Researcher: An aspartate sits on a loop between helices in our target, a helix-turn-helix transcriptional regulator from Eubacteriales, and a nanobody is modelled against that patch.

The target sequence is: MDYKKLKGARVAKGFTQEDMAEKLDISTKTYNRKELGIVEFNRREIAELVKALDLTNDEAGEIFLI

The starting nanobody is: QVQLQESGGGLVQAGGSLRLSCAASGGRITFPLMGWFRQAPGKEREFVAASNGSGGSTYYADSVRGRFTISRDNAKNTVYLEMNSLKPEDTAVYYCAADIFGTYYPYREDQYLFWGQGTQVTVSS

Modelled complex:
Amino acid sequence: MDYKKLKGARVAKGFTQEDMAEKLDISTKTYNRKELGIVEFNRREIAELVKALDLTNDEAGEIFLI
Amino acid sequence: QVQLQESGGGLVQAGGSLRLSCAASGGRITFPLMGWFRQAPGKEREFVAASNGSGGSTYYADSVRGRFTISRDNAKNTVYLEMNSLKPEDTAVYYCAADIFGTYYPYREDQYLFWGQGTQVTVSS
């Protein structure tokens, strides 16, 4: 997972980490650790990120497959 | 937000037919891989059928081969499951599943990131 590209996509949408944590139903602390690459996102969380950030196939590939 | 929505489930007599639909809408994502899984009461969810490569390849569980047909309409971002010669053993909740990346193992549910809510199919004897 490319955590820098994930952060870039979040910031481009104007979302705070608190906003994202709410969307994933996790704590802001937990979201921060996941976005830093300390803790992995699970499958449900990845699907919610794709939805919340309105990603294209290419954007999702750049973030989650590489 | 992109969502998968199943329709077409219901009650049907053994030997009958149903056509399930699953439409993907509400986002900028397309799904090269779309498929169907089912879960009967008290059982694990199992693979039914998949369309990969935007419809270039199709896959079926042995239990449904020859009776079920998967097809898709890429313009509508929709996958269909035509179920013929239905048996009571086909009674289950049918889930639409999709993935944004092509996969080598379309029968594995861990290859699918997106899931619908499910539609009930009940086949009476």

How do they meet?

Modeller: Every structure and outcome here comes from computation, with nothing measured at the bench. Numbering runs sequentially along each chain, without an antibody scheme. The aspartate is target D54, which, along with E59, pairs with binder R28 in CDR1. Binder I29 and T30 lie by target N57, while CDR3 brings I100, F101, L113 and F114 to the neighbouring surface. This design is our first baseline, and all mutations are in the binder.

Researcher: What happens with T30→N and F114→L?

Modeller: The candidate ranks lower. In the baseline, T30 hydrogen-bonds to target N57, and F114 covers target A47, V50 and K51. Leucine may cover that helix less well, but the candidate has no reliable placement, and either mutation could be responsible.

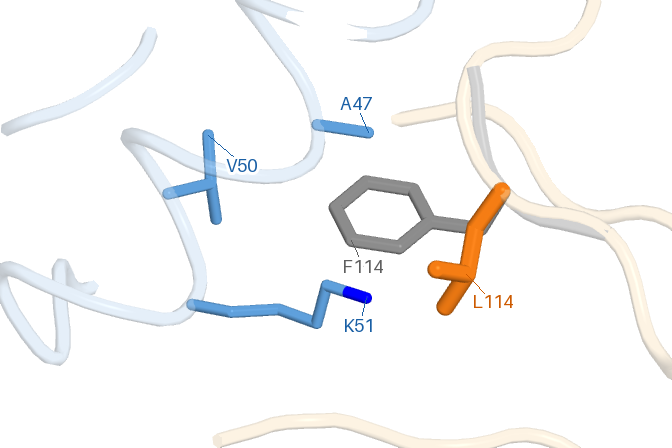
F114→L is overlaid on the earlier pose by target A47, V50 and K51, with the old side chain gray, the new one orange and target residues blue. Dashes in these pictures mark polar contacts in a single prediction; the description keeps to bonds found in a majority of the models.

Researcher: And I29→L with G56→D?

Modeller: Predicted affinity falls. I29 rests against target V50, T56 and N57, whereas G56 in CDR2 has no stable partner. Leucine branches differently and may fit less snugly, though the new contacts are uncertain and the aspartate could also matter.

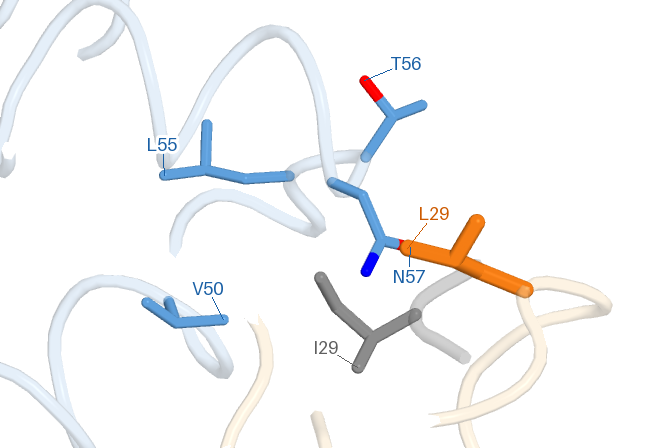
I29→L is overlaid on the earlier pose near target V50, L55, T56 and N57.

Researcher: What about R28→L together with I29→L?

Modeller: That pair is expected to hurt. R28 forms salt bridges with target D54 and E59 and a hydrogen bond to the D54 backbone. A leucine side chain can do neither, a plausible cost, although I29 changes too and no dependable pose emerges.

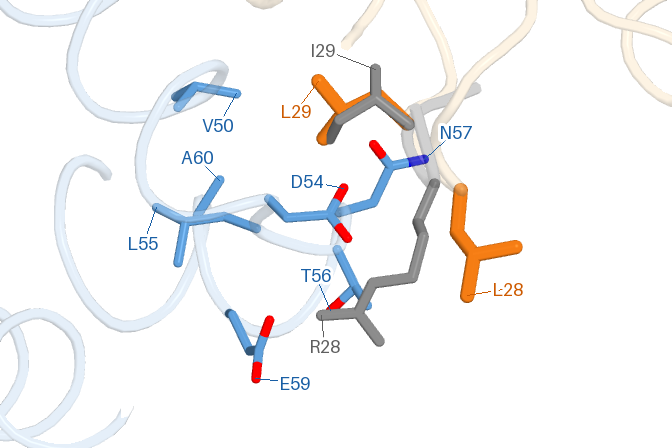
R28→L and I29→L appear with target V50, D54, T56, N57 and E59.

Researcher: How does G27→K with F101→T fare?

Modeller: Predicted binding is weaker. G27 in CDR1 only grazes target D54, while F101 lies against target A60 and L65. Small, polar threonine probably gives up hydrophobic contact, but the placement is unresolved and the lysine may contribute.

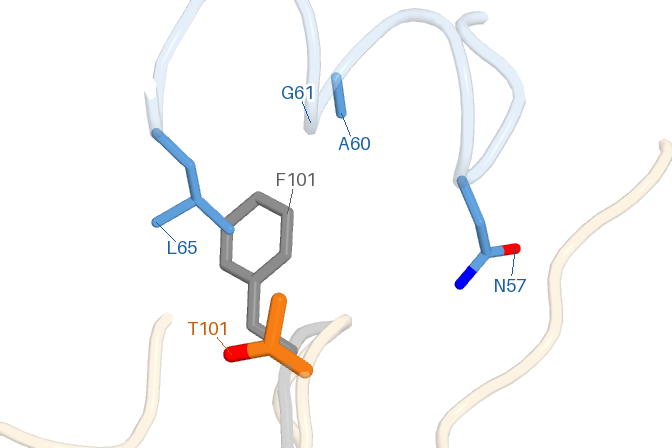
F101→T is superimposed on the earlier pose beside target N57, A60, G61 and L65.

Researcher: What do T30→I and D110→Q do?

Modeller: This candidate ranks higher and becomes the baseline. I30 keeps the backbone hydrogen bond to target N57 while losing threonine's side-chain bond. Position 110 in CDR3 skims target R43 before and after, and binder I100 gains contact with target I66. The threonine hydroxyl seems dispensable, but neither mutation can take sole credit.

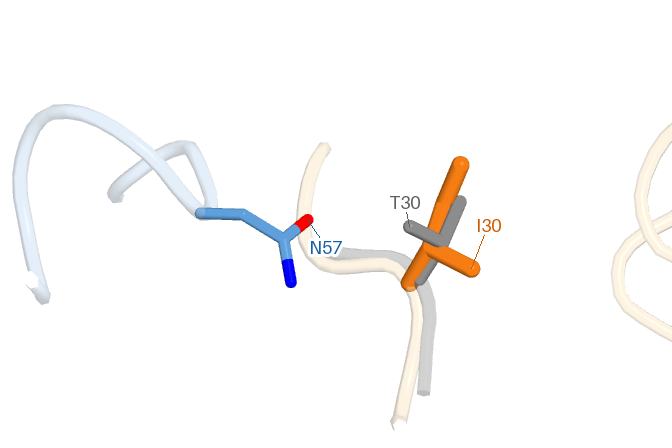
T30→I is shown beside target N57.

Researcher: And L113→F alone?

Modeller: It ranks about the same, so the baseline stays. Leucine contacts target R43 and A47, and the larger ring also reaches R44. Meanwhile binder F114 loses target V50, which may offset the gain.

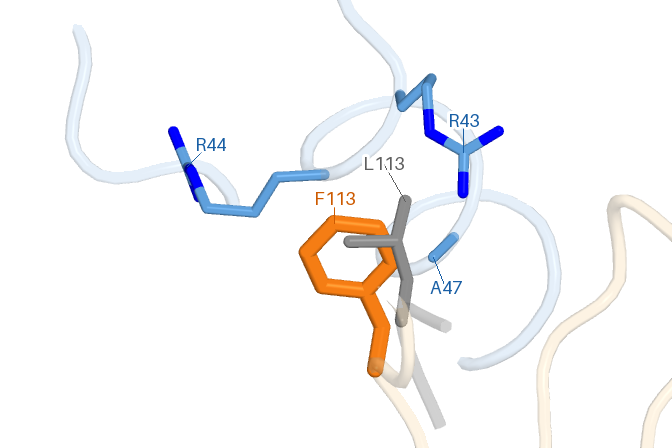
L113→F is shown with target R43, R44 and A47.

Researcher: What about R28→L with F114→I?

Modeller: Predicted affinity falls sharply. The pair removes both the charge facing target D54 and E59 and the ring over target A47, V50 and K51. Either loss could explain why the nanobody is no longer placed with confidence.

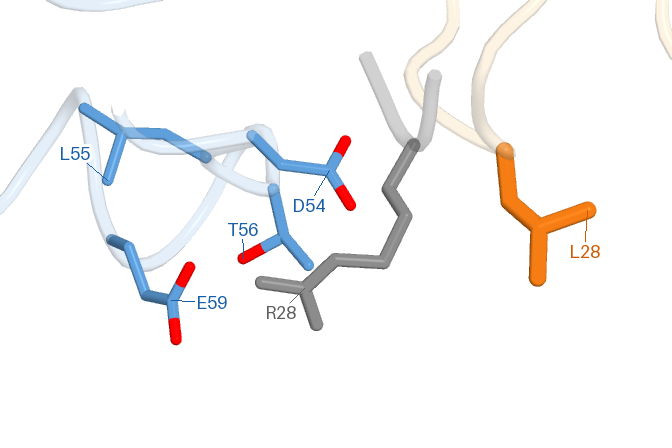
R28→L is overlaid on the earlier pose by target D54, L55, T56 and E59.

Researcher: Suppose R28→L comes with G26→R?

Modeller: That ranks far lower, without a trustworthy pose. G26 in CDR1 only brushes target D54, and an arginine there apparently cannot replace the salt bridges made from position 28.

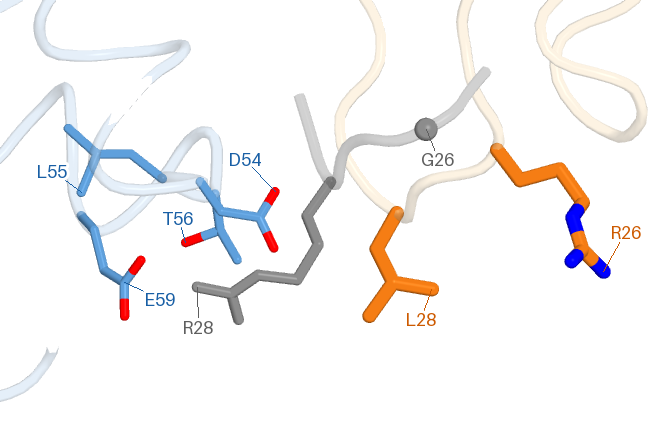
G26→R and R28→L are superimposed on the earlier pose near target D54, L55, T56 and E59.

Researcher: What does F101→R do by itself?

Modeller: Predicted binding is much weaker. In this baseline, F101 nestles among target R43, I46 and I66. The arginine's contacts are unresolved, but it would bring positive charge beside R43 and into a hydrophobic patch, which probably suits a nonpolar ring better.

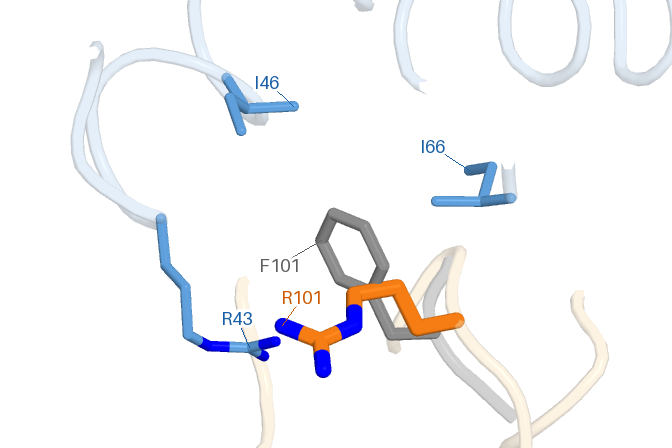
F101→R is overlaid on the earlier pose among target R43, I46 and I66.

Researcher: How about G53→L with L113→F?

Modeller: Predicted affinity rises, and both join the baseline. F113 again adds target R44. Binder I100 gains target V50, F114 loses V50 and K51, and binder Q111 loses its backbone hydrogen bond to target R43. Since L113→F alone is neutral, G53→L seems to make the difference, perhaps jointly with it. Position 53 in CDR2 has no lasting target contact either way, so its effect may be indirect.

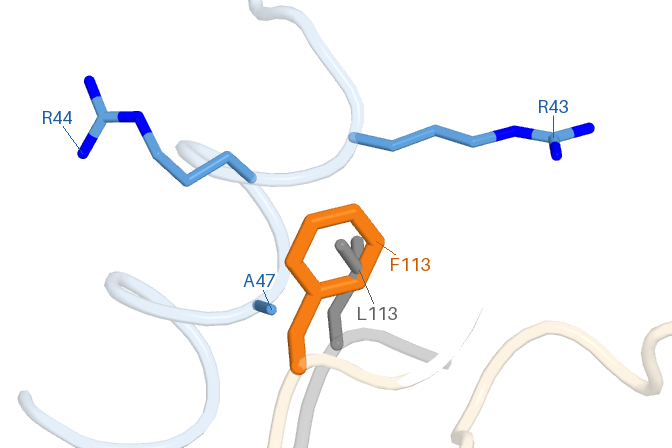
L113→F appears against target R43, R44 and A47.

Researcher: And P32→K with L33→Y, in CDR1?

Modeller: They are expected to help, and both carry forward. Neither old residue holds the target; now K32 lightly meets target I66, while Y33 remains unengaged. Binder F114 regains target K51 and I100 loses target V50. Replacing proline might let the loop settle differently, but these contacts explain little.

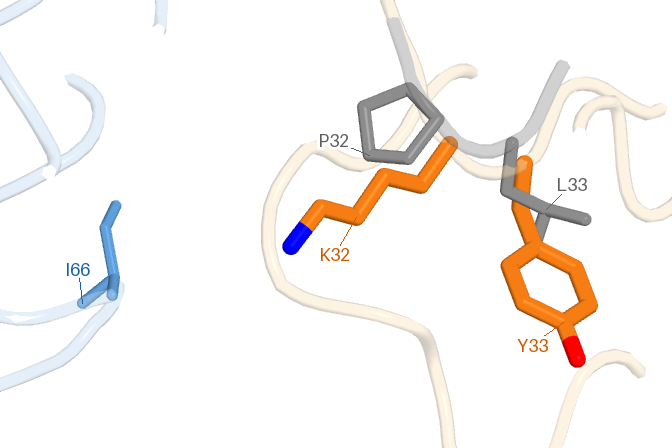
P32→K and L33→Y are drawn with target I66.

Researcher: What comes of K32→L with F114→E?

Modeller: The candidate ranks far lower and has no clear placement. K32 has only marginal contact with target I66, while F114 leans on target A47 and K51. Glutamate might seem a partner for K51, but this spot may favor nonpolar contact with alanine and the lysine's carbon chain. The two mutations' effects remain entangled.

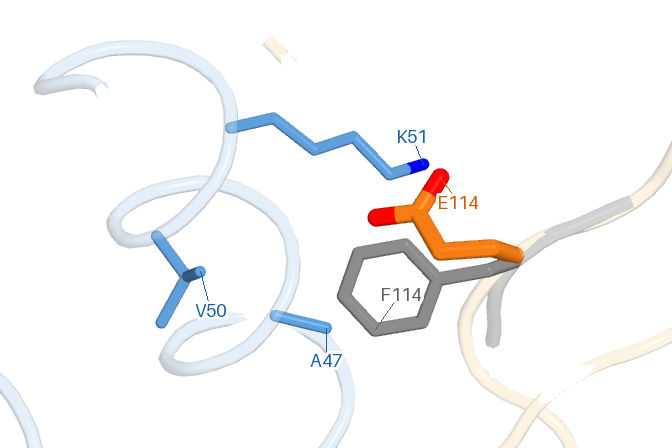
F114→E is superimposed on the earlier pose by target A47, V50 and K51.

Researcher: What about G27→K with R28→L?

Modeller: Predicted affinity drops steeply, and the pose is uncertain. G27 sits at the fringe of target D54, and a lysine there seems unable to substitute for R28's pairing with D54 and E59. Where the charge sits appears to matter.

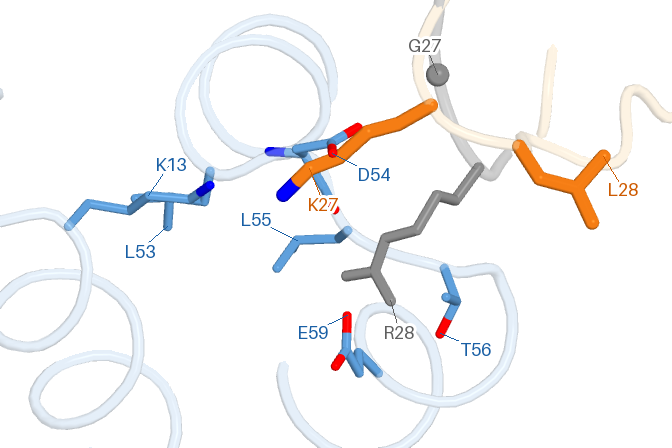
G27→K and R28→L are overlaid on the earlier pose near target K13, D54, T56 and E59.

Researcher: And S57→R, in CDR2?

Modeller: Predicted binding is stronger, making this the baseline. Neither serine nor arginine contacts the target consistently. Binder I100 recovers target V50 and I29 loses target T56, suggesting a small rearrangement, but no direct contact accounts for the gain.

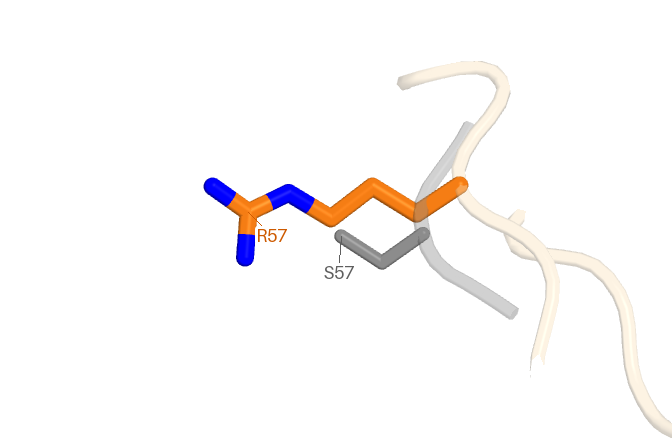
S57→R is shown with no target residue near enough to draw.

Researcher: How do Y104→E and Y107→D fare?

Modeller: Predicted affinity is essentially unchanged, and the baseline keeps its tyrosines. These CDR3 positions lack steady target partners before and after, which may explain the tolerance. Binder Q111 gains a hydrogen bond to target R43 without evident benefit.

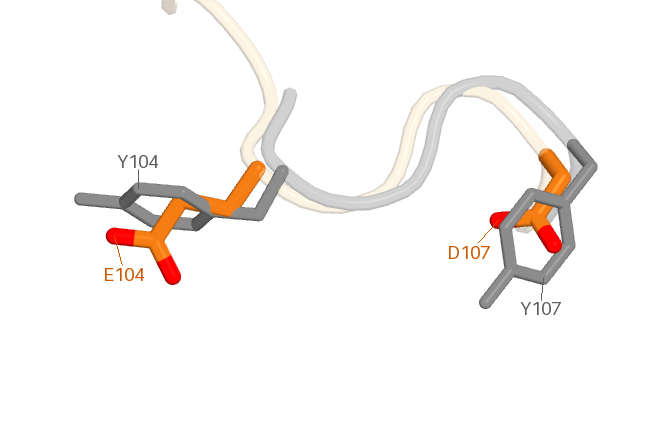
Y104→E and Y107→D appear with no target residue in drawing range.

Researcher: What about I29→L with K32→P?

Modeller: That is expected to hurt badly. It reshapes the side chain against target V50 and N57 and restores proline in place of the lysine near target I66. No reliable pose results. Every candidate with L29 ranks lower, but each carries another mutation.

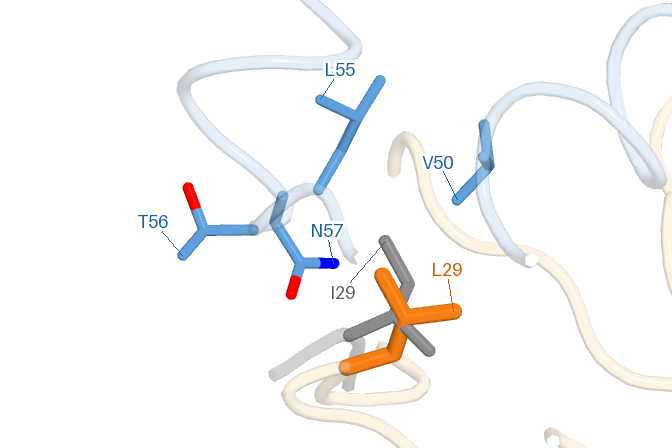
I29→L is drawn with target V50, L55, T56 and N57.

Researcher: And R28→K with Q111→T?

Modeller: It ranks far lower. K28 keeps a salt bridge to target D54 and contact with T56, but loses the E59 bridge and the hydrogen bonds to D54. Arginine's broad guanidinium group probably spans partners that lysine's amine cannot. T111 also loses glutamine's faint contact with target R43, so it may share the blame.

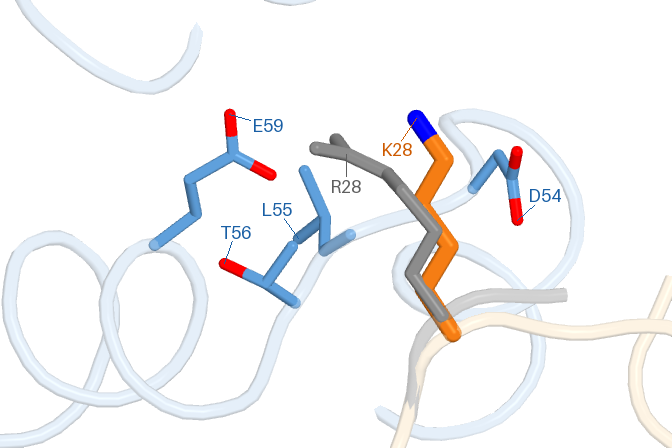
R28→K appears beside target D54, L55, T56 and E59.

Researcher: What happens with Q111→W and F113→Y?

Modeller: Predicted binding weakens. W111 lies against target R43 more fully than glutamine, and Y113 retains target R43, R44 and A47. The contacts do not explain the decline; the extra bulk or the hydroxyl may carry a cost.

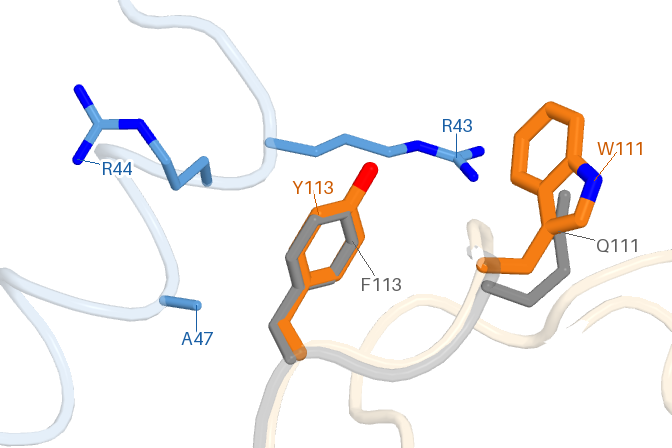
Q111→W and F113→Y are shown with target R43, R44 and A47.

Researcher: How about I29→F with I30→F?

Modeller: Predicted affinity falls a long way. I29 fits against target V50 and N57, and the I30 backbone bonds to N57. Adjacent rings may crowd this close approach, though their placement is too uncertain to tell.

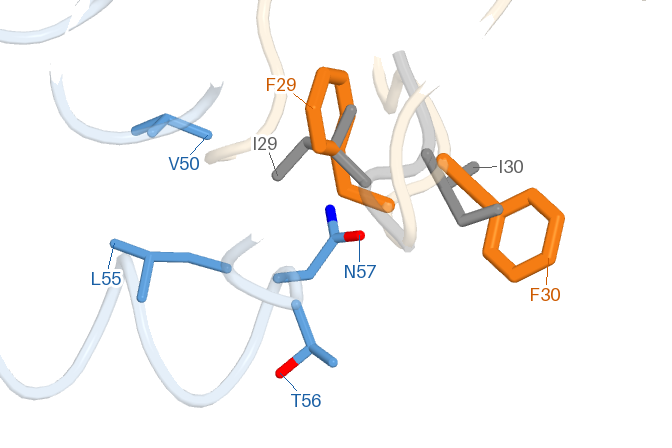
I29→F and I30→F are drawn near target V50, L55, T56 and N57.

Researcher: Which design ranks highest overall?

Modeller: The one carrying T30→I, P32→K, L33→Y, G53→L, S57→R, D110→Q and L113→F. It ranks far above the start, with moderate confidence in its predicted interface.

Its sequence is: QVQLQESGGGLVQAGGSLRLSCAASGGRIIFKYMGWFRQAPGKEREFVAASNLSGGRTYYADSVRGRFTISRDNAKNTVYLEMNSLKPEDTAVYYCAADIFGTYYPYREQQYFFWGQGTQVTVSS

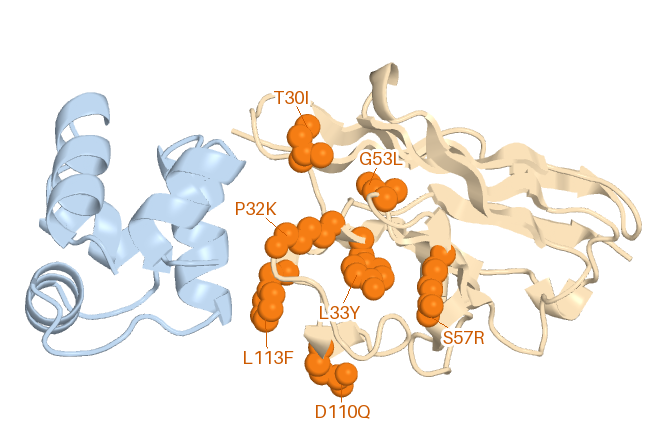
The whole final complex shows the target in pale blue and the binder in pale orange, with side chains that differ from the start as orange spheres.

Researcher: What does this target want from a binder?

Modeller: The predictions favor arginine at binder position 28, bridging target D54 and E59, followed by isoleucine at 29 against V50 and N57 and a backbone hydrogen bond from 30 to N57. In CDR3 they favor hydrophobic side chains: I100 on target V50 and I66, F101 among R43, I46 and I66, and F114 over A47 and K51. Position 113, by target R43 and A47, does about equally well with leucine or phenylalanine where directly compared. CDR2 mutations at 53 and 57 appear to help without steady target contact.

The predictions argue most directly against arginine at 101. With less certainty, because the mutations come in pairs, they also discourage replacing R28 or moving its charge, putting leucine or phenylalanine at 29, and giving up the ring at 114.